A lysine on one helix of the target, a PCI domain-containing protein from a Candidatus Lokiarchaeota archaeon, draws contacts from both chains of the starting antibody Fv. The site runs along this helix, through a loop and onto a short strand.

Target sequence: MILKLKQSEKNRVLIKRTILELGTKYPRIEMKEIAEKCGELPDLIIDVLQKMIKNEEIYAAYFKTSQTVAFNQQANINEIDLLMERYNDWETTRLKKK

Starting design: VH: QVQLQESGPGLVKPSETLSLTCTVSGGSGLGGIFWWGWIRQPPGKGLEWIGSIDAGGSTNYNPSLKSRVTISVDTSKNQFSLKMNSMTAADTAVYYCARIQPLYLDDGGGISSGYFDYWGQGTLVTVSS VL: QSALTQPPSVSGAPGQRVAISCTGSSASNVNIDDVHWYQQLPRTAPKLLIYGSSFRDSGVPDRFSGSQSGTSASLVITGLQPEDEADYFCQSYDISLRAEVFGTGTKVTVL

Predicted structure:
Amino acid sequence: MILKLKQSEKNRVLIKRTILELGTKYPRIEMKEIAEKCGELPDLIIDVLQKMIKNEEIYAAYFKTSQTVAFNQQANINEIDLLMERYNDWETTRLKKK
Amino acid sequence: QVQLQESGPGLVKPSETLSLTCTVSGGSGLGGIFWWGWIRQPPGKGLEWIGSIDAGGSTNYNPSLKSRVTISVDTSKNQFSLKMNSMTAADTAVYYCARIQPLYLDDGGGISSGYFDYWGQGTLVTVSS
Amino acid sequence: QSALTQPPSVSGAPGQRVAISCTGSSASNVNIDDVHWYQQLPRTAPKLLIYGSSFRDSGVPDRFSGSQSGTSASLVITGLQPEDEADYFCQSYDISLRAEVFGTGTKVTVL
């Protein structure tokens, strides 16, 4: 049961890394393509993306009709060190004593 | 992280204008993709959305209140404001400001689904002679 | 009156399951596919619980869950706790009015 929680966090960290990488490479990408790259369902990708936007960890928006994520690519590039710092903080797992 | 705080008078006379200000601190202030909203709640009653504004000054209003509501933004102060004319006893309520995170945009850039992810503590406004 | 209707109250004992419905009016054009849920403890501001019908906000216990089917959305609380006694509101967007709409509200009582 504890391993299930840790696995969920690892999956979300991978998704965040992927979204951040894509947000510096492309001005837009289809949600389906992000989901395929992560090997996850679109609903999980949407949840991770929304939380990244909430925490200002990515400059992005999701367009429902085209099912496309648009990135402010230049803003993401200009702030890459700060965005990566926030991402790296999320990679730390604190479920056990370390 | 992000905090919102309402300010303004707690007592307004009938027929006069309510003026409230919400100050946003933390995060990028009024920046980003967020919209900023005013919501009210009469004592013991439900929530009613009044209107919303983005940092660029684009507004959206509750049609039932639109004729007497103006929302404005001052990005240099990280503030947005509510003016509501012709106040009556029925307007007595707790007034909240809140941040709206878009879930989806339409292809023209308008909000097609959004939710209120940070709220101010609320301020009671009483309309009494 | 409201485009989103909720039962006025529901109750349960500690540990039990309660469900709150949020039903769109057939006369309205409310986006029932994307419903958000808020908890309002006594004399406090509403707090986001669920967005996009089923996604929990950060820090919300997994005993809170949301779903959507047909013309209705649902918030379910399992393992009911005394601190869950609060008002709960759903919210969505009315496409025709271009307006945010809150549900009528539900008081949850823990017996």
């Amino acid at each position: 049961m504890i391993l299930k929680l840790k696995q969920s966090e690892k999956n979300r960290v991978l998704i965040k890394r992927t979204i951040l990488e894509l947000g510096t490479k492309y001005p837009r990408i289809e949600m389906k393509e992000i989901a395929e790259k992560c090997g996850e369902l679109p609903d999980l990708i949407i949840d991770v993306l929304q939380k990244m936007i909430k925490n200002e960890e990515i400059y992005a928006a999701y367009f429902k009709t085209s099912q496309t994520v648009a990135f402010n690519q230049q803003a993401n590039i200009n702030e890459i060190d700060l965005l990566m710092e926030r991402y790296n903080d999320w990679e730390t797992t604190r479920l056990k004593k370390k | 992280q992000v905090q919102l705080q309402e300010s303004g008078p707690g007592l307004v006379k009938p027929s006069e204008t309510l003026s409230l200000t919400c100050t946003v601190s933390g995060g990028s202030g009024l920046g980003g993709i967020f919209w900023w909203g005013w919501i009210r709640q009469p004592p013991g009653k439900g929530l009613e959305w009044i209107g919303s504004i983005d940092a660029g000054g684009s507004t959206n209003y509750n049609p039932s209140l639109k004729s007497r509501v103006t929302i404005s933004v001052d990005t240099s102060k990280n503030q947005f404001s509510l003016k509501m004319n012709s106040m009556t006893a029925a307007d007595t309520a707790v007034y909240y400001c809140a941040r709206i995170q878009p879930l989806y945009l339409d292809d023209g850039g308008g909000i097609s689904s959004g939710y209120f992810d940070y709220w101010g503590q609320g301020t009671l406004v009483t309309v009494s002679s | 009156q409201s485009a989103l209707t909720q039962p006025p109250s529901v109750s349960g004992a500690p540990g039990q399951r309660v469900a709150i419905s949020c039903t769109g009016s057939s006369a309205s054009n409310v986006n029932i596919d994307d419903v958000h849920w808020y908890q309002q403890l006594p004399r406090t501001a509403p707090k986001l619980l669920i967005y996009g019908s089923s996604f929990r906000d950060s820090g919300v216990p997994d005993r809170f869950s949301g779903s959507q089917s047909g013309t209705s959305a649902s918030l379910v609380i399992t393992g009911l706790q005394p601190e869950d006694e609060a008002d709960y509101f759903c919210q969505s967007y009315d496409i025709s009015l271009r307006a945010e709409v809150f549900g009528t509200g539900t008081k949850v009582t823990v017996l």

All structures are computed models, and every binding outcome is a prediction drawn from them, not a measurement. Binder residues carry H: (heavy) or L: (light), numbered sequentially along each chain. Unprefixed residues, such as that lysine, K54, are the target's. Each step edits the template, the best design so far.

## Step 1: H:F34->I

Relative to the template, H:F34->I is predicted to weaken the association sharply. The CDR-H1 phenylalanine rests against I53, whereas the variant cannot be placed reliably on the target. A smaller, branched side chain probably fails to replace the flat ring.

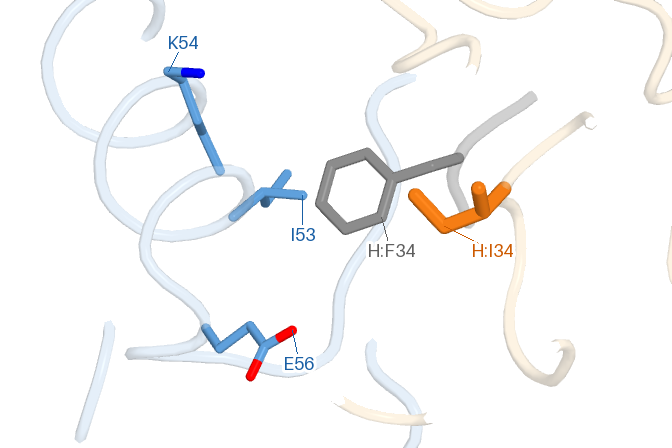
H:F34->I near I53, K54 and E56, with the old side chain gray, the new one orange and target residues blue. These views use one predicted model apiece and draw its polar contacts as dashes; the text counts only contacts that most of the models share.

## Step 2: L:F55->L and L:D57->Y

Modeled engagement by the L:F55->L, L:D57->Y variant wanes greatly. In CDR-L2, L:F55 lies across D43, I46 and D47, and L:D57 forms a salt bridge with K54. With both ring and charge removed, no dependable binding mode emerges; either loss could be responsible.

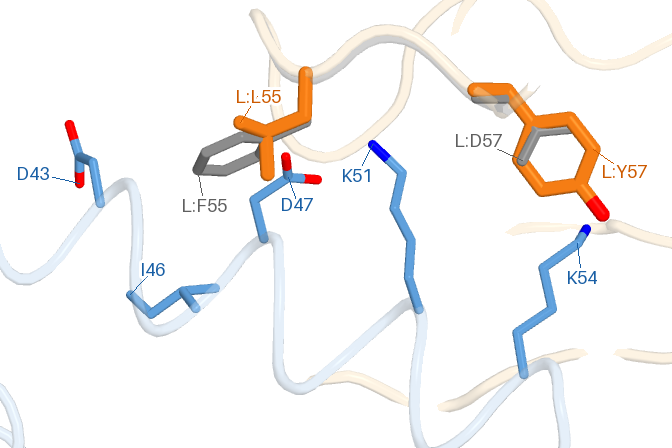
L:F55->L and L:D57->Y, overlaid on the template's pose, near D43, I46, D47 and K54.

## Step 3: L:D34->E

With L:D34->E, the target is expected to find the binder a looser partner. The CDR-L1 aspartate pairs with K64, while the glutamate's placement is uncertain. Since the charge is preserved, the added length may be the problem.

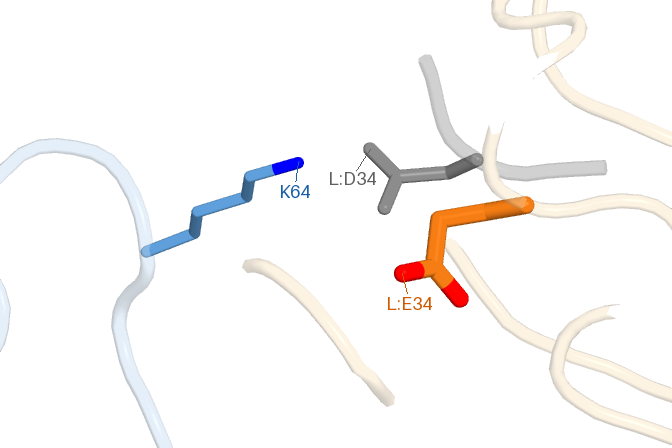
L:D34->E beside K64.

## Step 4: H:I33->Q

H:I33->Q greatly improves predicted binding. The CDR-H1 isoleucine offers only nonpolar contact with I53 and A61. Glutamine keeps I53, reaches Y59 and hydrogen-bonds to the backbone of I58 and A60, suggesting that an amide suits this exposed main chain. H:F34 also gains contact with E56, and H:L105 with A61. The variant becomes the template.

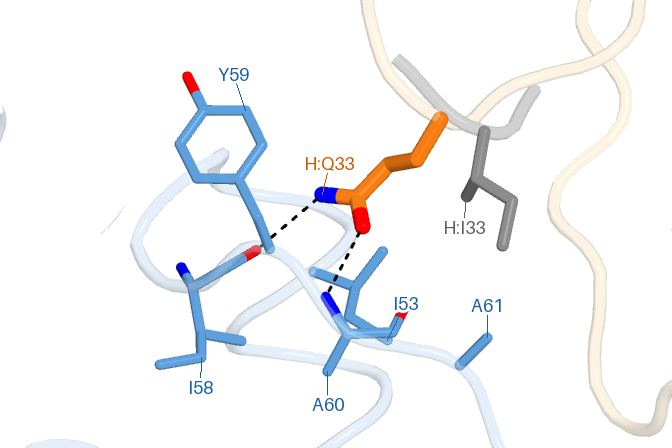
H:I33->Q among I53, I58, Y59, A60 and A61.

## Step 5: H:Q101->L and H:Y104->M

Together, H:Q101->L and H:Y104->M leave the computed association about the same. In CDR-H3, leucine retains contact with I53 and K54 but gives up a hydrogen bond to the Q50 backbone, and neighboring residues also release Q50. Methionine trades packing on Y62 and K64 for F63 and a backbone bond to K64. Gains and losses may cancel, and the template stands.

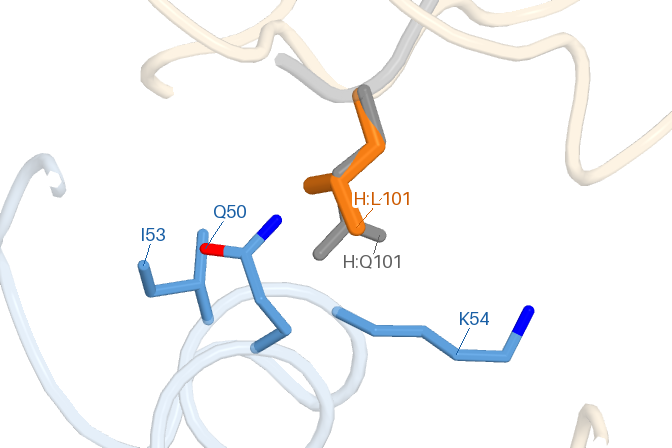
H:Q101->L near Q50, I53 and K54.

## Step 6: H:L105->F

Predicted engagement by the H:L105->F variant persists essentially unchanged. Both residues pack against A61 and F63 and pair with the backbone of Y62 and K64. This part of CDR-H3 appears to hold the strand through its main chain, so a ring adds little and is not adopted.

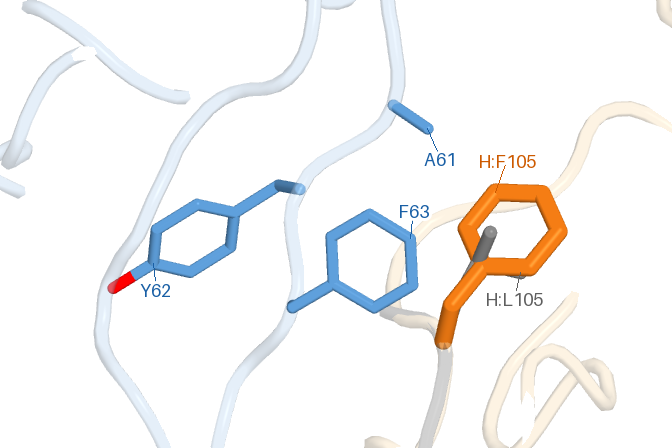
H:L105->F along A61, Y62 and F63.

## Step 7: H:G27->N and H:F34->L

Engineering in H:G27->N and H:F34->L is expected to make a far looser partner. H:G27 only grazes E56, while H:F34 covers I53 and E56. The variant has no trustworthy placement. This echoes step 1, although losing the flexible glycine could also contribute.

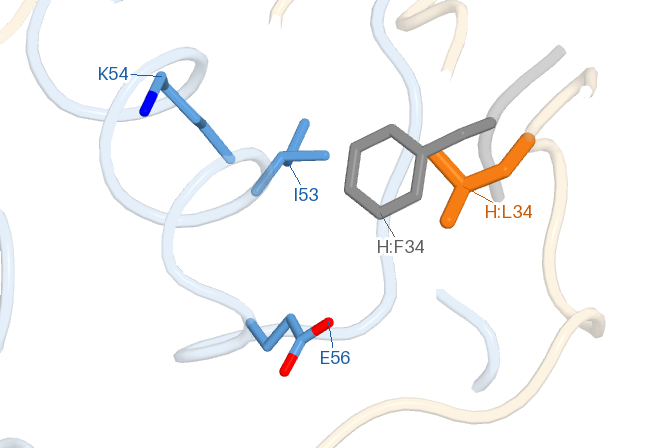
H:F34->L near I53, K54 and E56.

## Step 8: H:F34's template with L:Y93->L

L:Y93->L improves modeled binding and is carried forward. Neither side chain at this CDR-L3 position touches the target consistently, and the only other change is that H:Q33 loses contact with I53. The contacts do not explain the gain.

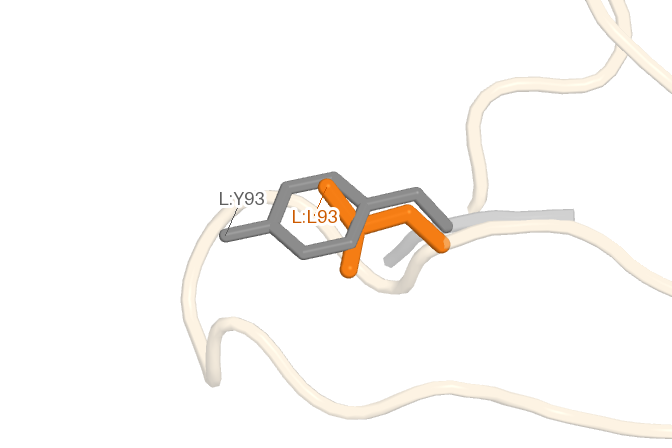
L:Y93->L, with no target residue close enough to draw.

## Step 9: L:F55->Y and L:D57->E

Relative to the template, L:F55->Y with L:D57->E weakens the predicted association. Tyrosine keeps the ring's packing and adds a hydrogen bond to D43, glutamate keeps the K54 salt bridge and packs against that lysine, and CDR-H3 gains bonds to Q50. These additions leave the decline unexplained, and neither edit is kept.

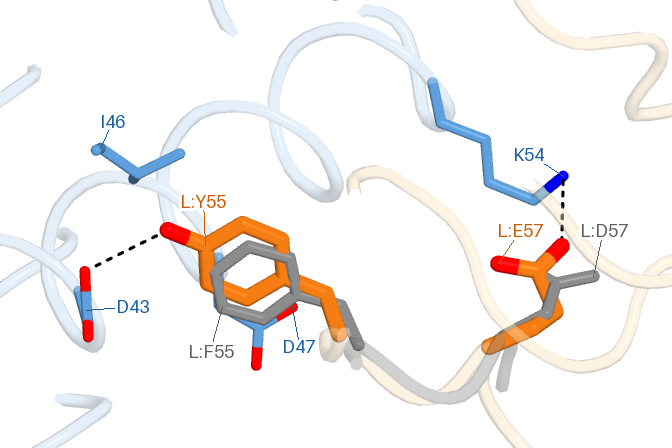
L:F55->Y and L:D57->E facing D43, I46, D47 and K54.

## Step 10: H:S28->W and H:R99->D

Computed engagement by the H:S28->W, H:R99->D variant falls steeply. In the template, H:S28 hydrogen-bonds to E56 through backbone and side chain, and H:R99 bonds to the K54 backbone. The variant's position is unresolved. Tryptophan may crowd the loop, and aspartate cannot donate arginine's hydrogen bond.

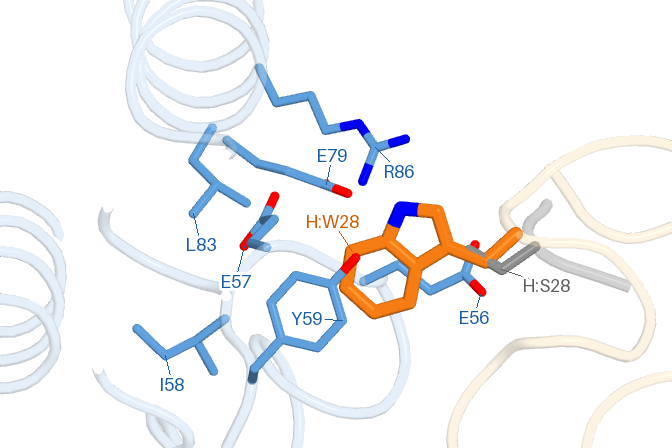
H:S28->W near E56, E57, I58 and Y59.

## Step 11: H:F34->Y and H:D117->E

Given H:F34->Y and H:D117->E, the target is predicted to find a much looser partner. One edit adds a hydroxyl to the ring against I53 and E56; the other lengthens a CDR-H3 acid paired with K54. No reliable complex results, so at least one of these conservative changes seems poorly tolerated.

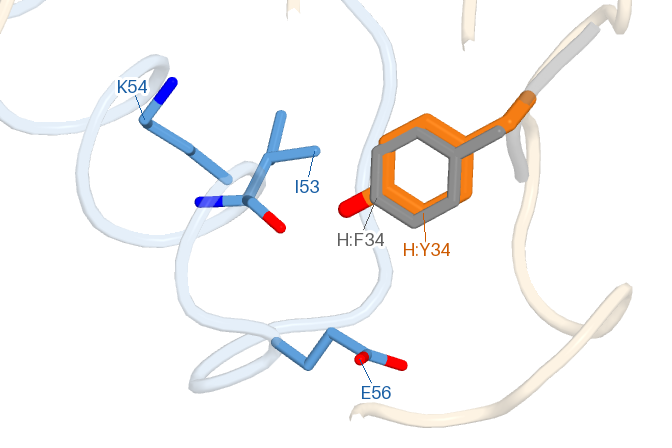
H:F34->Y, overlaid on the template's pose, near I53, K54 and E56.

## Step 12: H:G31->S and L:S54->H

H:G31->S with L:S54->H improves predicted binding, and both enter the template. Neither original residue makes lasting contact with the target. The CDR-H1 serine now brushes E56 and Y59, the CDR-L2 histidine hydrogen-bonds to D43, and H:Q101 gains a bond to Q50. A longer donor plausibly suits D43, but the edits are not tested separately.

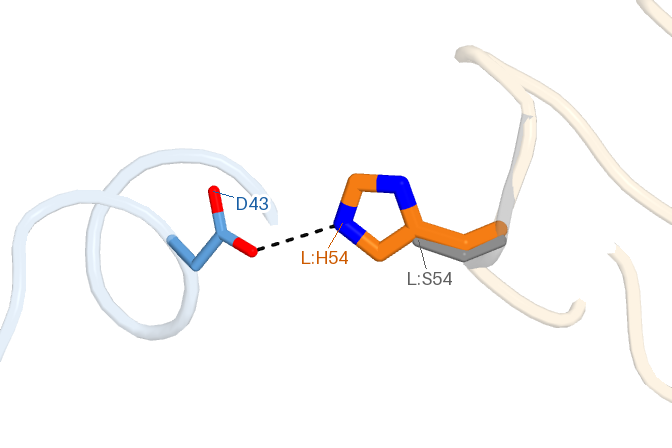
L:S54->H beside D43.

## Step 13: H:L105->Y

H:L105->Y does not appreciably alter the modeled association and is set aside. Like phenylalanine, tyrosine reproduces leucine's packing on A61 and F63 and its backbone pairing. The hydroxyl finds no partner on the target.

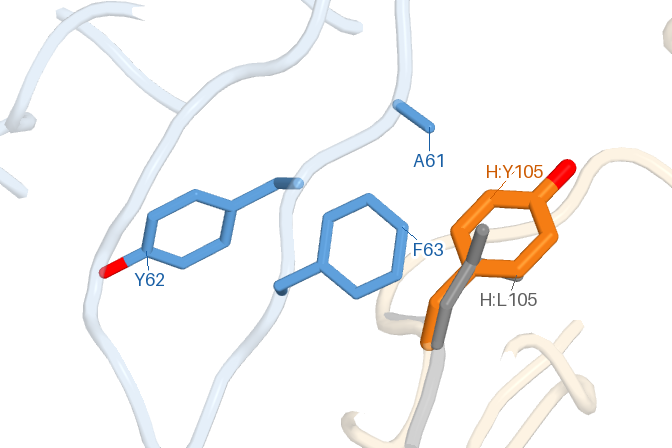
H:L105->Y along A61, Y62 and F63.

## Step 14: H:S28->P, H:Y118->F, L:Y51->Q and L:F55->L

With H:S28->P, H:Y118->F, L:Y51->Q and L:F55->L, predicted engagement wanes severely. Proline lacks serine's donors for E56, and H:Y118 loses its hydroxyl beside K54. Framework L:Y51, which bonds to D47 and packs on Q50, loses its ring, as does L:F55 on the same helix. The variant cannot be positioned with confidence, and no single cause is separable.

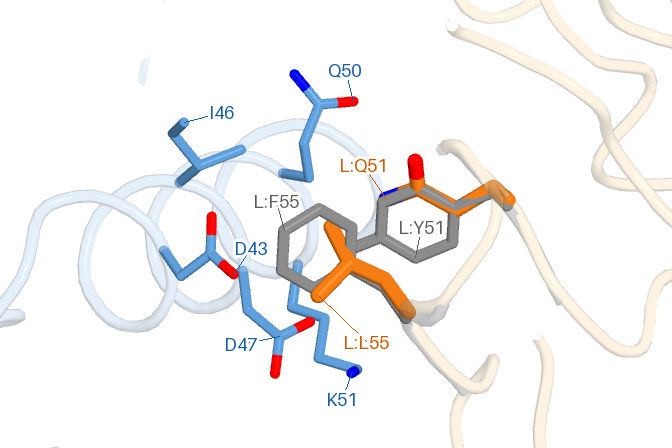
L:F55->L and L:Y51->Q, overlaid on the template's pose, near D43, I46, D47 and Q50.

## Step 15: H:G109->Q and L:D57->N

Introducing H:G109->Q and L:D57->N is expected to give the target a looser partner. The CDR-H3 glycine's slight contact with F63 disappears, though H:D107 now packs there. Neutral asparagine merely skims K54, making the lost salt bridge a likely, but not isolated, cause.

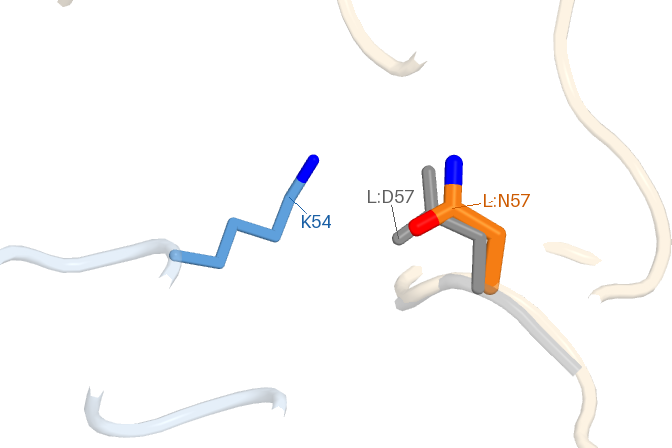
L:D57->N beside K54.

## Step 16: H:S112->E

H:S112->E has little effect on computed binding and is not retained. The CDR-H3 serine has no persistent target contact, and glutamate only approaches K64 without forming a salt bridge. Opposite charge nearby seems insufficient by itself.

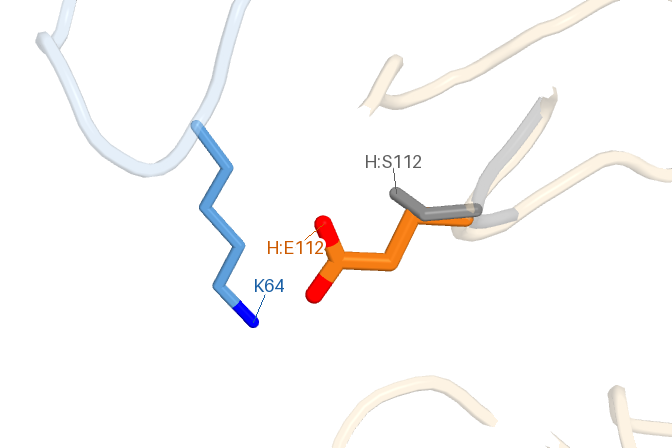
H:S112->E near K64.

## Step 17: H:L105->Y and H:D117->P

Relative to the template, H:L105->Y with H:D117->P leaves the predicted association roughly level. Tyrosine again preserves the strand contacts, while proline replaces a salt bridge to K54 with packing. H:R99 gains a salt bridge to E56, and L:D33 takes over K64 from L:D34. These shifts may compensate, and the template is unchanged.

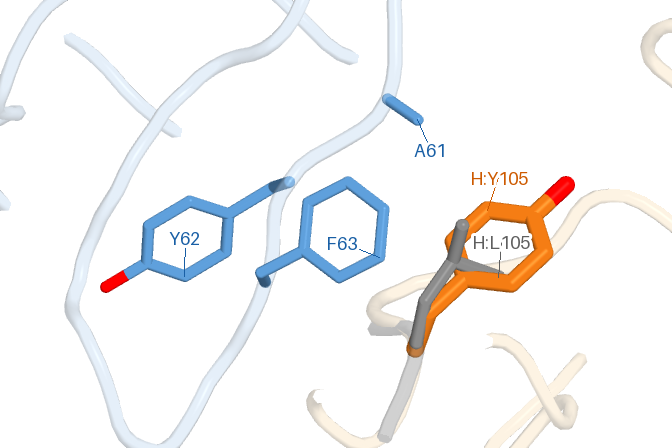
H:L105->Y beside A61, Y62 and F63.

## Step 18: H:Q101->L, H:L105->Y, H:G114->A and L:D57->E

Modeled engagement by the H:Q101->L, H:L105->Y, H:G114->A and L:D57->E variant intensifies, and all four edits are kept. Leucine drops the Q50 bonds and I53 contact but still packs on K54. Tyrosine and glutamate preserve their predecessors' contacts, and alanine stays off the target. H:D107 gains a hydrogen bond to S66, although H:R99 now lies near the like-charged K54. Alanine might steady CDR-H3, but no edit can be credited individually.

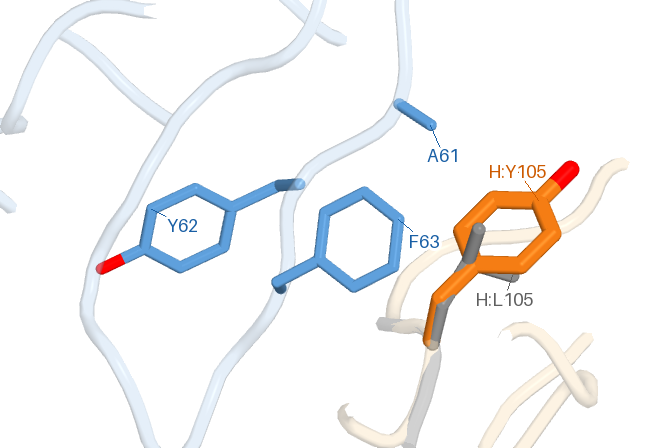
H:L105->Y against A61, Y62 and F63.

## The resulting design

The step 18 variant is the best overall, with a confidently modeled interface and far better predicted binding than the start. It carries H:G31->S, H:I33->Q, H:Q101->L, H:L105->Y, H:G114->A, L:S54->H, L:D57->E and L:Y93->L.

Final design: VH: QVQLQESGPGLVKPSETLSLTCTVSGGSGLSGQFWWGWIRQPPGKGLEWIGSIDAGGSTNYNPSLKSRVTISVDTSKNQFSLKMNSMTAADTAVYYCARILPLYYDDGGGISSAYFDYWGQGTLVTVSS VL: QSALTQPPSVSGAPGQRVAISCTGSSASNVNIDDVHWYQQLPRTAPKLLIYGSHFRESGVPDRFSGSQSGTSASLVITGLQPEDEADYFCQSLDISLRAEVFGTGTKVTVL

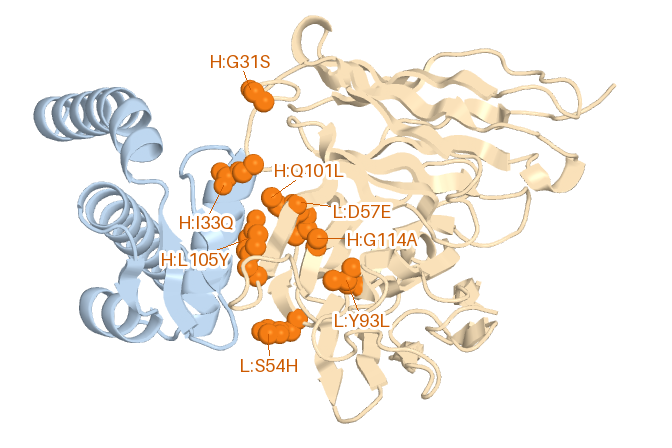
The final complex, with the target pale blue, the binder pale orange and side chains that differ from the start as orange spheres.

## What the target wants

At the target's loop, the predictions favor glutamine at H:33 to bond with the I58 and A60 backbone, and phenylalanine at H:34, where every variant carrying a replacement fares far worse. Along the helix, they favor an acid at L:57 for K54 and, on evidence from combined edits, L:Y51 and L:F55 for packing, histidine at L:54 for D43, and the hydrogen bonds of H:S28 and H:R99.

On the strand, they favor backbone pairing at H:105, where leucine, phenylalanine and tyrosine all serve, and aspartate at L:34 for K64. Leucine is preferred to tyrosine at L:93, without an evident contact. The changes to avoid are replacing H:F34, lengthening L:D34 and, less certainly, neutralizing L:57 or removing the light-chain rings that cover the helix.